# Side-chain changes in a nanobody against bacterial thioredoxin

Target, bacterial thioredoxin: MSDKVLHINDEQFDHEVLNSDKPVLVDFWANWCGPCKMIGPFIEELAEELPDVKFVKVDIDQNSTVATKLGVMSIPNLVLFKNGEIINRQIGALPKNELKAFIENSLN

Starting nanobody (VHH): EVQLVESGGGVVQPGGSLRLSCAASGFTFSGSAGYWYRQAAGIERELIARISSGGTAYYVDSVKGRFTISRDNSENTMYLQMNSLRAEDTGLYYCAKYAYDSRTNAYVRIWGQGTLVTVSS

Here is the predicted structure of the unmutated complex.
Amino acid sequence: MSDKVLHINDEQFDHEVLNSDKPVLVDFWANWCGPCKMIGPFIEELAEELPDVKFVKVDIDQNSTVATKLGVMSIPNLVLFKNGEIINRQIGALPKNELKAFIENSLN
Amino acid sequence: EVQLVESGGGVVQPGGSLRLSCAASGFTFSGSAGYWYRQAAGIERELIARISSGGTAYYVDSVKGRFTISRDNSENTMYLQMNSLRAEDTGLYYCAKYAYDSRTNAYVRIWGQGTLVTVSS
Repeated sequence: MSDKVLHINDEQFDHEVLNSDKPVLVDFWANWCGPCKMIGPFIEELAEELPDVKFVKVDIDQNSTVATKLGVMSIPNLVLFKNGEIINRQIGALPKNELKAFIENSLN
Repeated sequence: EVQLVESGGGVVQPGGSLRLSCAASGFTFSGSAGYWYRQAAGIERELIARISSGGTAYYVDSVKGRFTISRDNSENTMYLQMNSLRAEDTGLYYCAKYAYDSRTNAYVRIWGQGTLVTVSS
């Protein structure tokens, strides 16, 4: 298990995501969501491979305020932030290599 | 067809009580979180309560202590018990839940049509 993927609640979102000096990938997920759990290991691997990107998970079963504000209508929902702004979103699960490409292409 | 249908709204005096129901069809409530939102005239829809998949409840401060969210998985129904109602509780009440969509291999938020609650003095 990678210790580079941070699990946060609604109250931590501004500090950990919006005020981050790195781009942040936010994974909106839930334990009852099979596709969310399928990509979990990919997120952990990518956190090791892409140290210039901060990886964060928000469990929408326990946290709903941020997800509501950001219009999260489906999960898994991957939202990429840079300088406090959303720069791209990926809705649904992807294979690891496509998820890596999504992140790298969005930051290019 | 996947649907949520709210019921139980009506007109009530301040201090009164109502119990809202949210019935699911085409999928089961068990195994995921459920939500209640409300929308007052001229205001955006706001979250007021959530029940987690494990049964833990969350409430916004304005309803805490007065409203209780619950569910009955055998009836495929979620409830909102509203006590000590105030004029500012007037609005359209929506339930929501995530349901699996095989086309996108994702859980997608499903909304009901809303049920109107009017608290008038």

The site spans target loop residues W32–C33, I60–N63 and V72–I75, bordered by helical P35, S64, T65 and T68, strand residue I91 and its neighbour G92. The binder's CDR2 faces target D61, CDR1 sits by target W32 and I60, and CDR3 reaches from target P35 to M73. Numbering is sequential along each chain and follows no antibody scheme.

All structures and binding outcomes here are predictions, with no measurements behind them. Each design is made from, and compared with, the incumbent, the best design so far.

## 1. S32N and S52D

The predicted affinity for S32N with S52D is essentially unaltered, so the start remains the incumbent. In CDR1, N32 still rests against target W32. In CDR2, D52 loses contact with target D61, plausibly through charge repulsion. The pose shifts, trading some contacts for others.

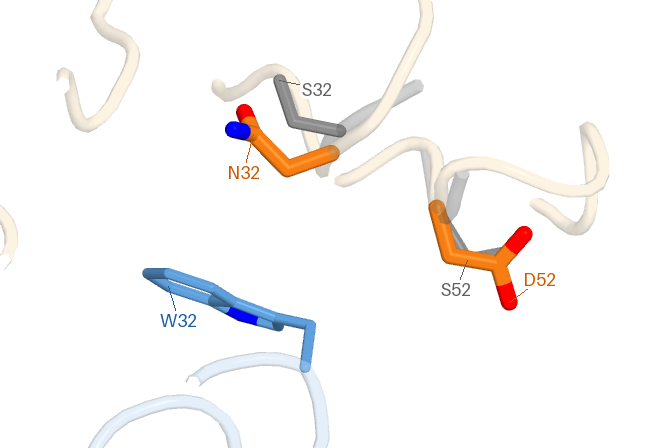
S32N and S52D by target W32, with the old binder laid onto the new pose; old side chains are gray, new ones orange and target residues blue. Throughout, dashed lines are the polar contacts of just the one model drawn; the text counts only contacts that most of the models share.

## 2. G31W and Y35L

The complex bearing G31W and Y35L is likely looser than the incumbent's. Both lie in CDR1, where position 31 only grazes target W32 before and after. Leucine lacks the hydroxyl that bonds Y35 to the target I60 backbone and makes no steady contact, which may explain the loss.

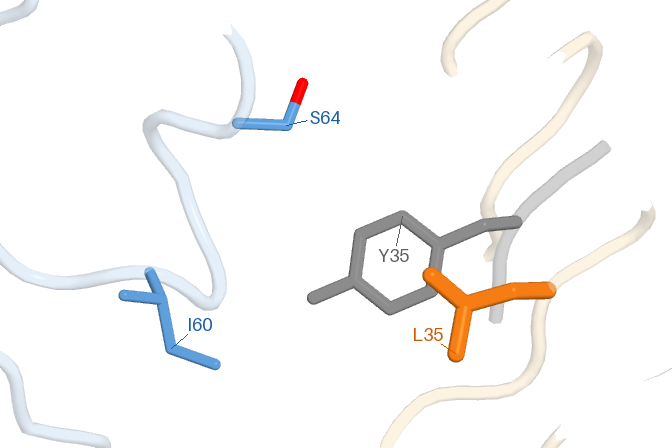
Y35L by target I60 and S64.

## 3. R50W and S52R

R50W with S52R is expected to weaken binding greatly. In CDR2, R50 hydrogen-bonds to target S64 and the D61 and Q62 backbone; tryptophan keeps only the D61 bond. R52 gains a salt bridge to target D61, but binder S53 loses its bonds there. The new charge pair apparently cannot replace this network.

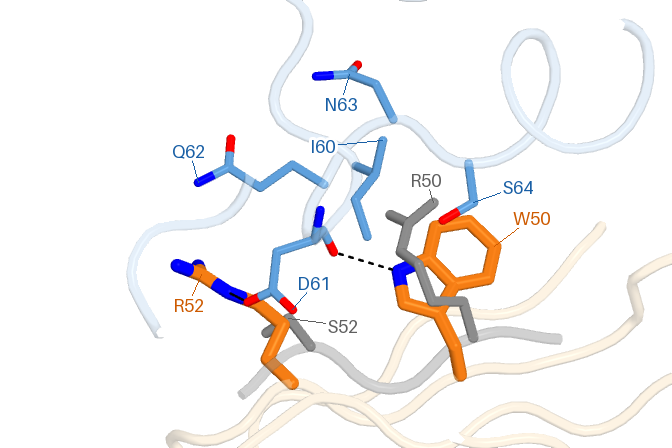
R50W and S52R by target I60–S64.

## 4. S32T and R109Q

S32T with R109Q is flagged as probably tighter than the incumbent, and both are carried forward. T32 still lies against target W32. In CDR3, Q109 keeps the backbone pairing and packing with target M73 but drops arginine's bond to target V72. Binder Y98 gains contact with target M73, while binder Y35, Y37 and L47 lose contacts. These shifts do not clearly explain the gain.

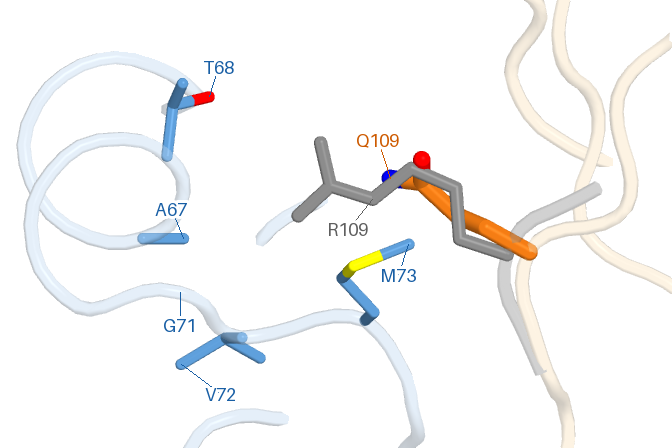
R109Q by target T68, V72 and M73.

## 5. G31M and A33Y

For the G31M, A33Y variant, binding probably deteriorates sharply. M31 finds no steady partner. Also in CDR1, Y33 presses on target W32 and D61, which alanine only brushes, while binder R50, S52 and S53 each lose an interaction. The ring may be crowding CDR2.

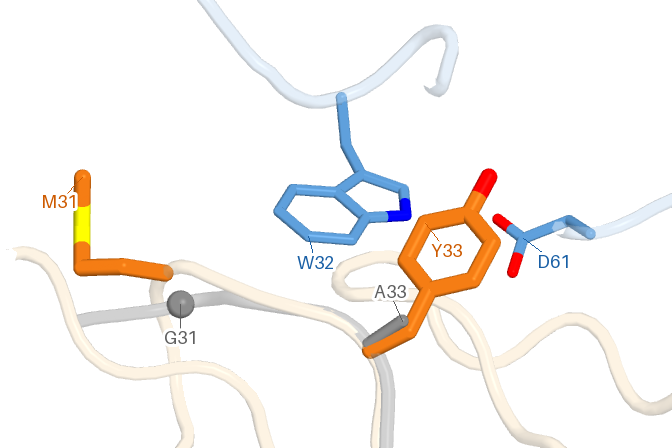
A33Y and G31M by target W32 and D61, with the old binder laid onto the new pose.

## 6. S53P and Y100H

S53P with Y100H likely makes a much looser binder than the incumbent. Proline has neither a backbone NH nor a hydroxyl, so serine's hydrogen bonds to target D61 give way to contact with target W32. In CDR3, H100 largely loses tyrosine's contact with target P35. Either loss could contribute.

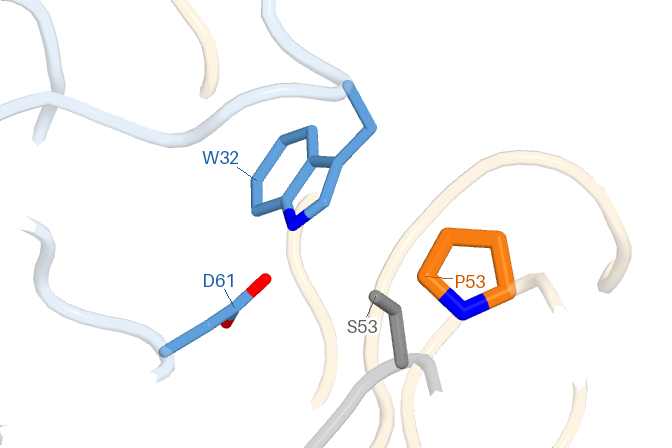
S53P by target W32 and D61.

## 7. R50K and S52T

The predicted affinity for R50K with S52T is compromised. T52 touches target D61 as serine does. K50 keeps the positive charge and the bonds to target D61 and S64 but loses target Q62, suggesting that arginine's branched head offers more than charge.

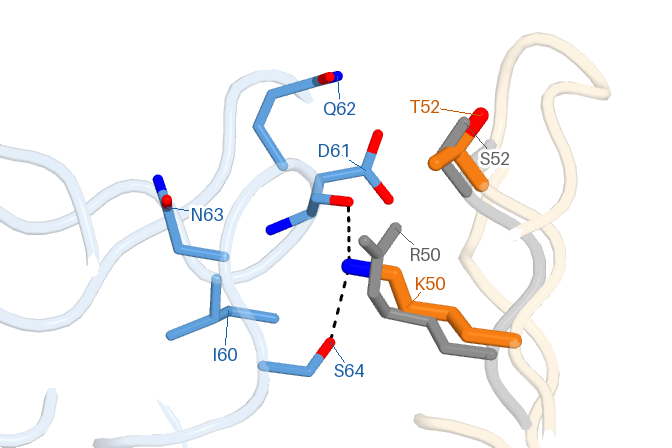
R50K and S52T by target I60–S64.

## 8. S52H and N105Q

The complex bearing S52H and N105Q is likely far looser than the incumbent's. H52 adds hydrogen bonds to target D61 and Q62. In CDR3, Q105 trades contact with target P35 for a backbone bond to target A93, and binder Y58 loses its bond to target T65. The contacts do not explain so large a drop.

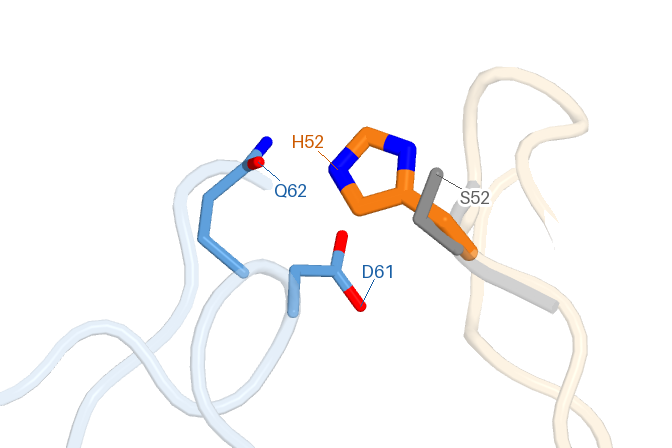
S52H by target D61 and Q62.

## 9. Y35T and S53R

Y35T with S53R is expected to weaken binding severely. T35 loses tyrosine's light touch on target I60. R53 reaches target W32 and keeps the backbone bond to target D61, but not the side-chain one. Lost bulk at 35 or added bulk at 53 could be responsible.

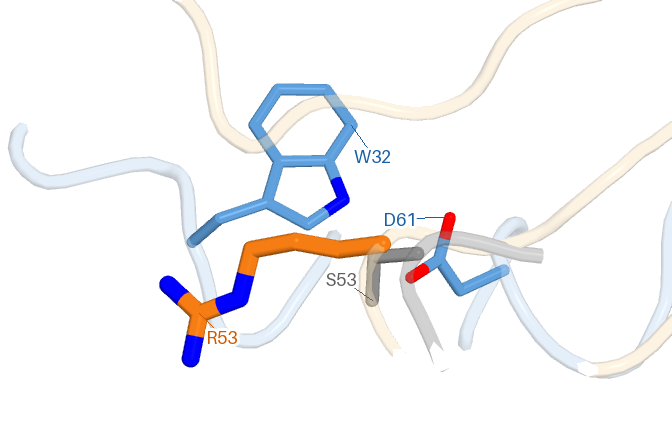
S53R by target W32 and D61.

## 10. Y58F and A106R

Y58F with A106R is flagged as probably tighter than the incumbent, and both are carried forward. In CDR2, F58 exchanges a hydrogen bond to target T65 for packing against target S64, as binder L47 and R50 also settle against that serine. In CDR3, A106 only skims target P35, S74 and I75, whereas arginine reaches target I91 and G92. Broader packing at either place may account for the gain.

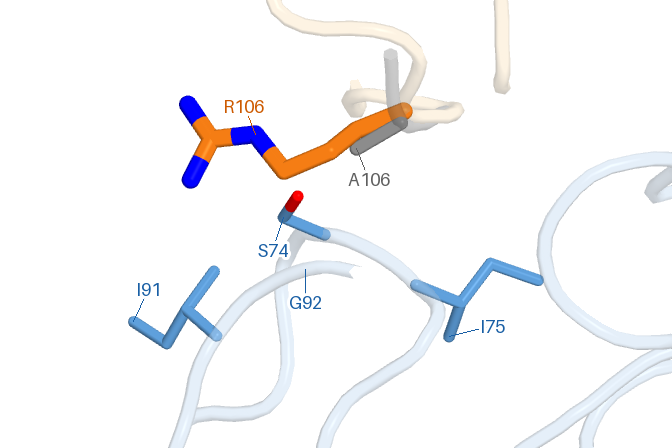
A106R by target S74, I75, I91 and G92.

## 11. S53A and R106L

For the S53A, R106L variant, binding probably persists unchanged, and the incumbent stays. A53 keeps the backbone bond to target D61, suggesting that serine's hydroxyl is dispensable. L106 loses target G92 but still covers target I91, so charge seems unnecessary there.

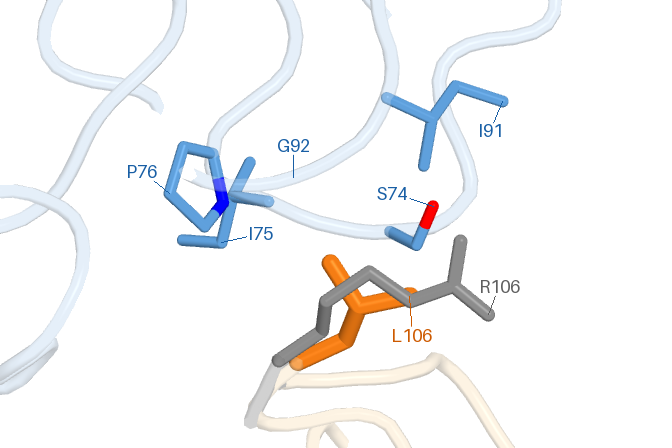
R106L by target S74–P76, I91 and G92.

## 12. Y35S and S52R

Y35S with S52R likely makes a far looser binder than the incumbent. S35 loses tyrosine's faint contacts with target I60 and S64. R52 bonds to the target D61 backbone while binder R50 loses that bond, so the arginines may compete for the loop.

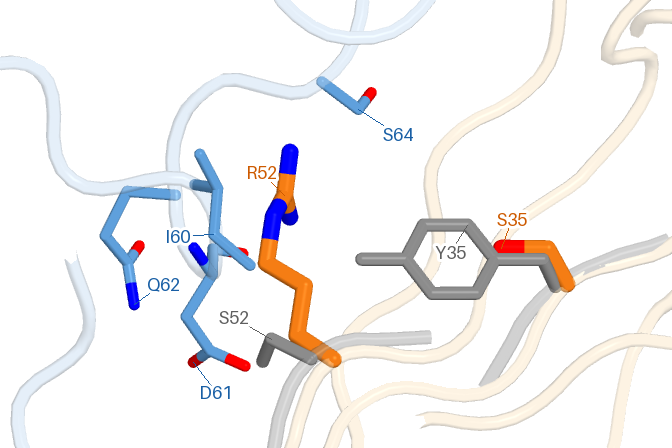
S52R and Y35S by target I60, D61, Q62 and S64.

## 13. R106L and Y107F

The predicted affinity for R106L with Y107F is about the same, and neither is kept. L106 again covers target I91. In CDR3, F107 gives up the bond to the target W32 backbone, but keeps its packing on target W32 and C33 and its backbone pairing with target I75. It also nestles against target P35 and I75. The ring appears to matter more than the hydroxyl.

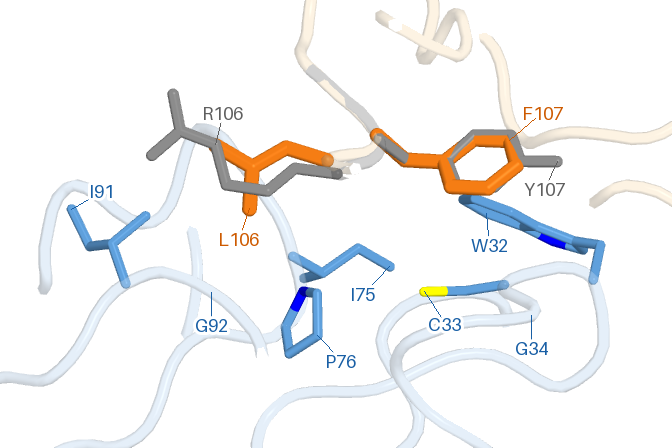
Y107F and R106L by target W32, C33, I75 and I91.

## 14. Y98I and Y107M

The complex bearing Y98I and Y107M is likely much looser than the incumbent's. No reliable pose emerges, so the new contacts are unknown. In the incumbent's CDR3, Y98 covers target W32, I60, M73 and S74, and Y107 covers target W32 and C33. Aliphatic chains may fit this largely hydrophobic surface less well than flat rings.

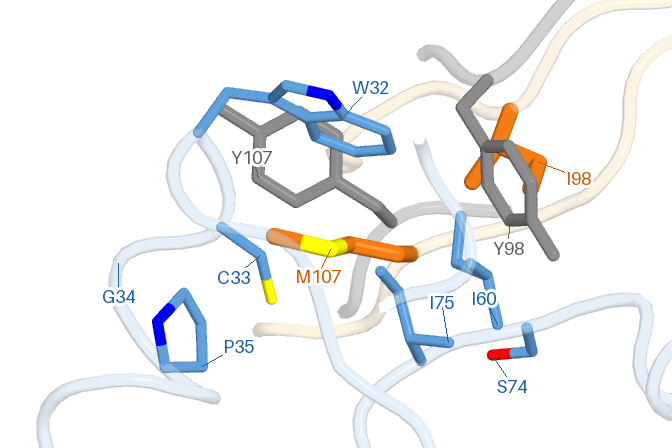
Y107M and Y98I laid onto the incumbent's pose, by target W32, C33, I60 and I75.

## 15. S53D and Y98Q

S53D with Y98Q is expected to weaken binding greatly. This variant also cannot be placed with confidence. Judging from the incumbent, D53 would bring a negative charge beside target D61, and Q98 would put a polar amide against target W32 and I60.

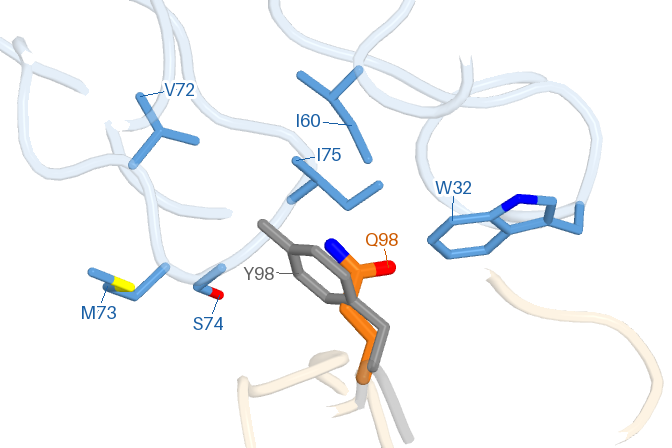
Y98Q laid onto the incumbent's pose, by target W32, I60 and V72–I75.

## 16. F29I and G31F

F29I with G31F is flagged as probably indistinguishable from the incumbent, which stays. In CDR1, position 29 has no steady target contact with either side chain, and position 31 still only grazes target W32. Both appear peripheral.

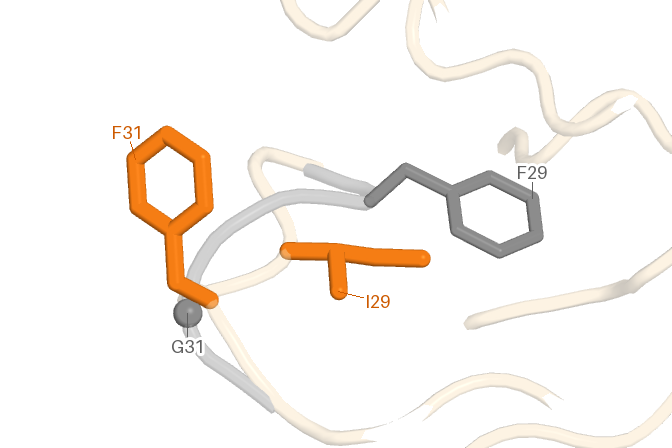
G31F and F29I, with no target residue close enough to draw.

## 17. R50M and R106I

For the R50M, R106I variant, binding probably deteriorates steeply, and there is no dependable pose. Methionine cannot supply R50's side-chain hydrogen bonds to target D61, Q62 and S64. Since leucine is tolerated at 106, opposite target I91, R50M is the likelier cause, though it is not tested alone.

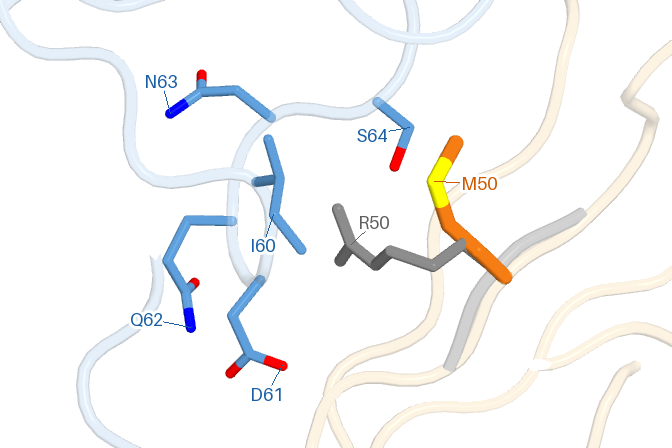
R50M laid onto the incumbent's pose, by target I60–S64.

## The best design and what the target wants

Design 10 ranks best overall. It carries S32T, Y58F, A106R and R109Q, has a confidently modelled interface, and is predicted to bind far better than the start.

Its sequence: EVQLVESGGGVVQPGGSLRLSCAASGFTFSGTAGYWYRQAAGIERELIARISSGGTAFYVDSVKGRFTISRDNSENTMYLQMNSLRAEDTGLYYCAKYAYDSRTNRYVQIWGQGTLVTVSS

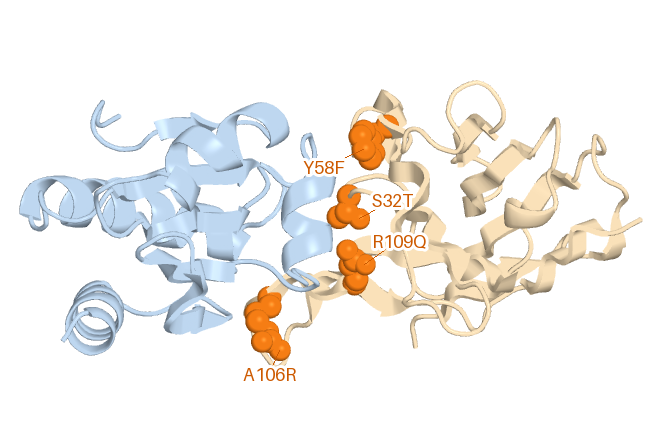
The whole final complex, with the target pale blue, the binder pale orange and side chains that differ from the start as orange spheres.

Because every change comes paired, preferences at single positions are inferences. In CDR3, the predictions favor aromatic rings at 98 and 107 around target W32, with backbone pairing from binder 107 and 109 to target I75 and M73. In CDR2, they favor arginine at 50 to hydrogen-bond along target D61–S64, a small residue at 52, and serine or alanine at 53, whose backbone can bond to target D61.

Around this core, they favor binder T32 with Q109, and F58 with a side chain at 106 long enough to reach target I91, either arginine or leucine. Binder positions 29 and 31 appear permissive. The predictions argue against shrinking binder Y35, replacing R50, removing the rings at 98 and 107, putting proline or aspartate at 53, or crowding target D61 with bulky side chains at 33, 52 or 53.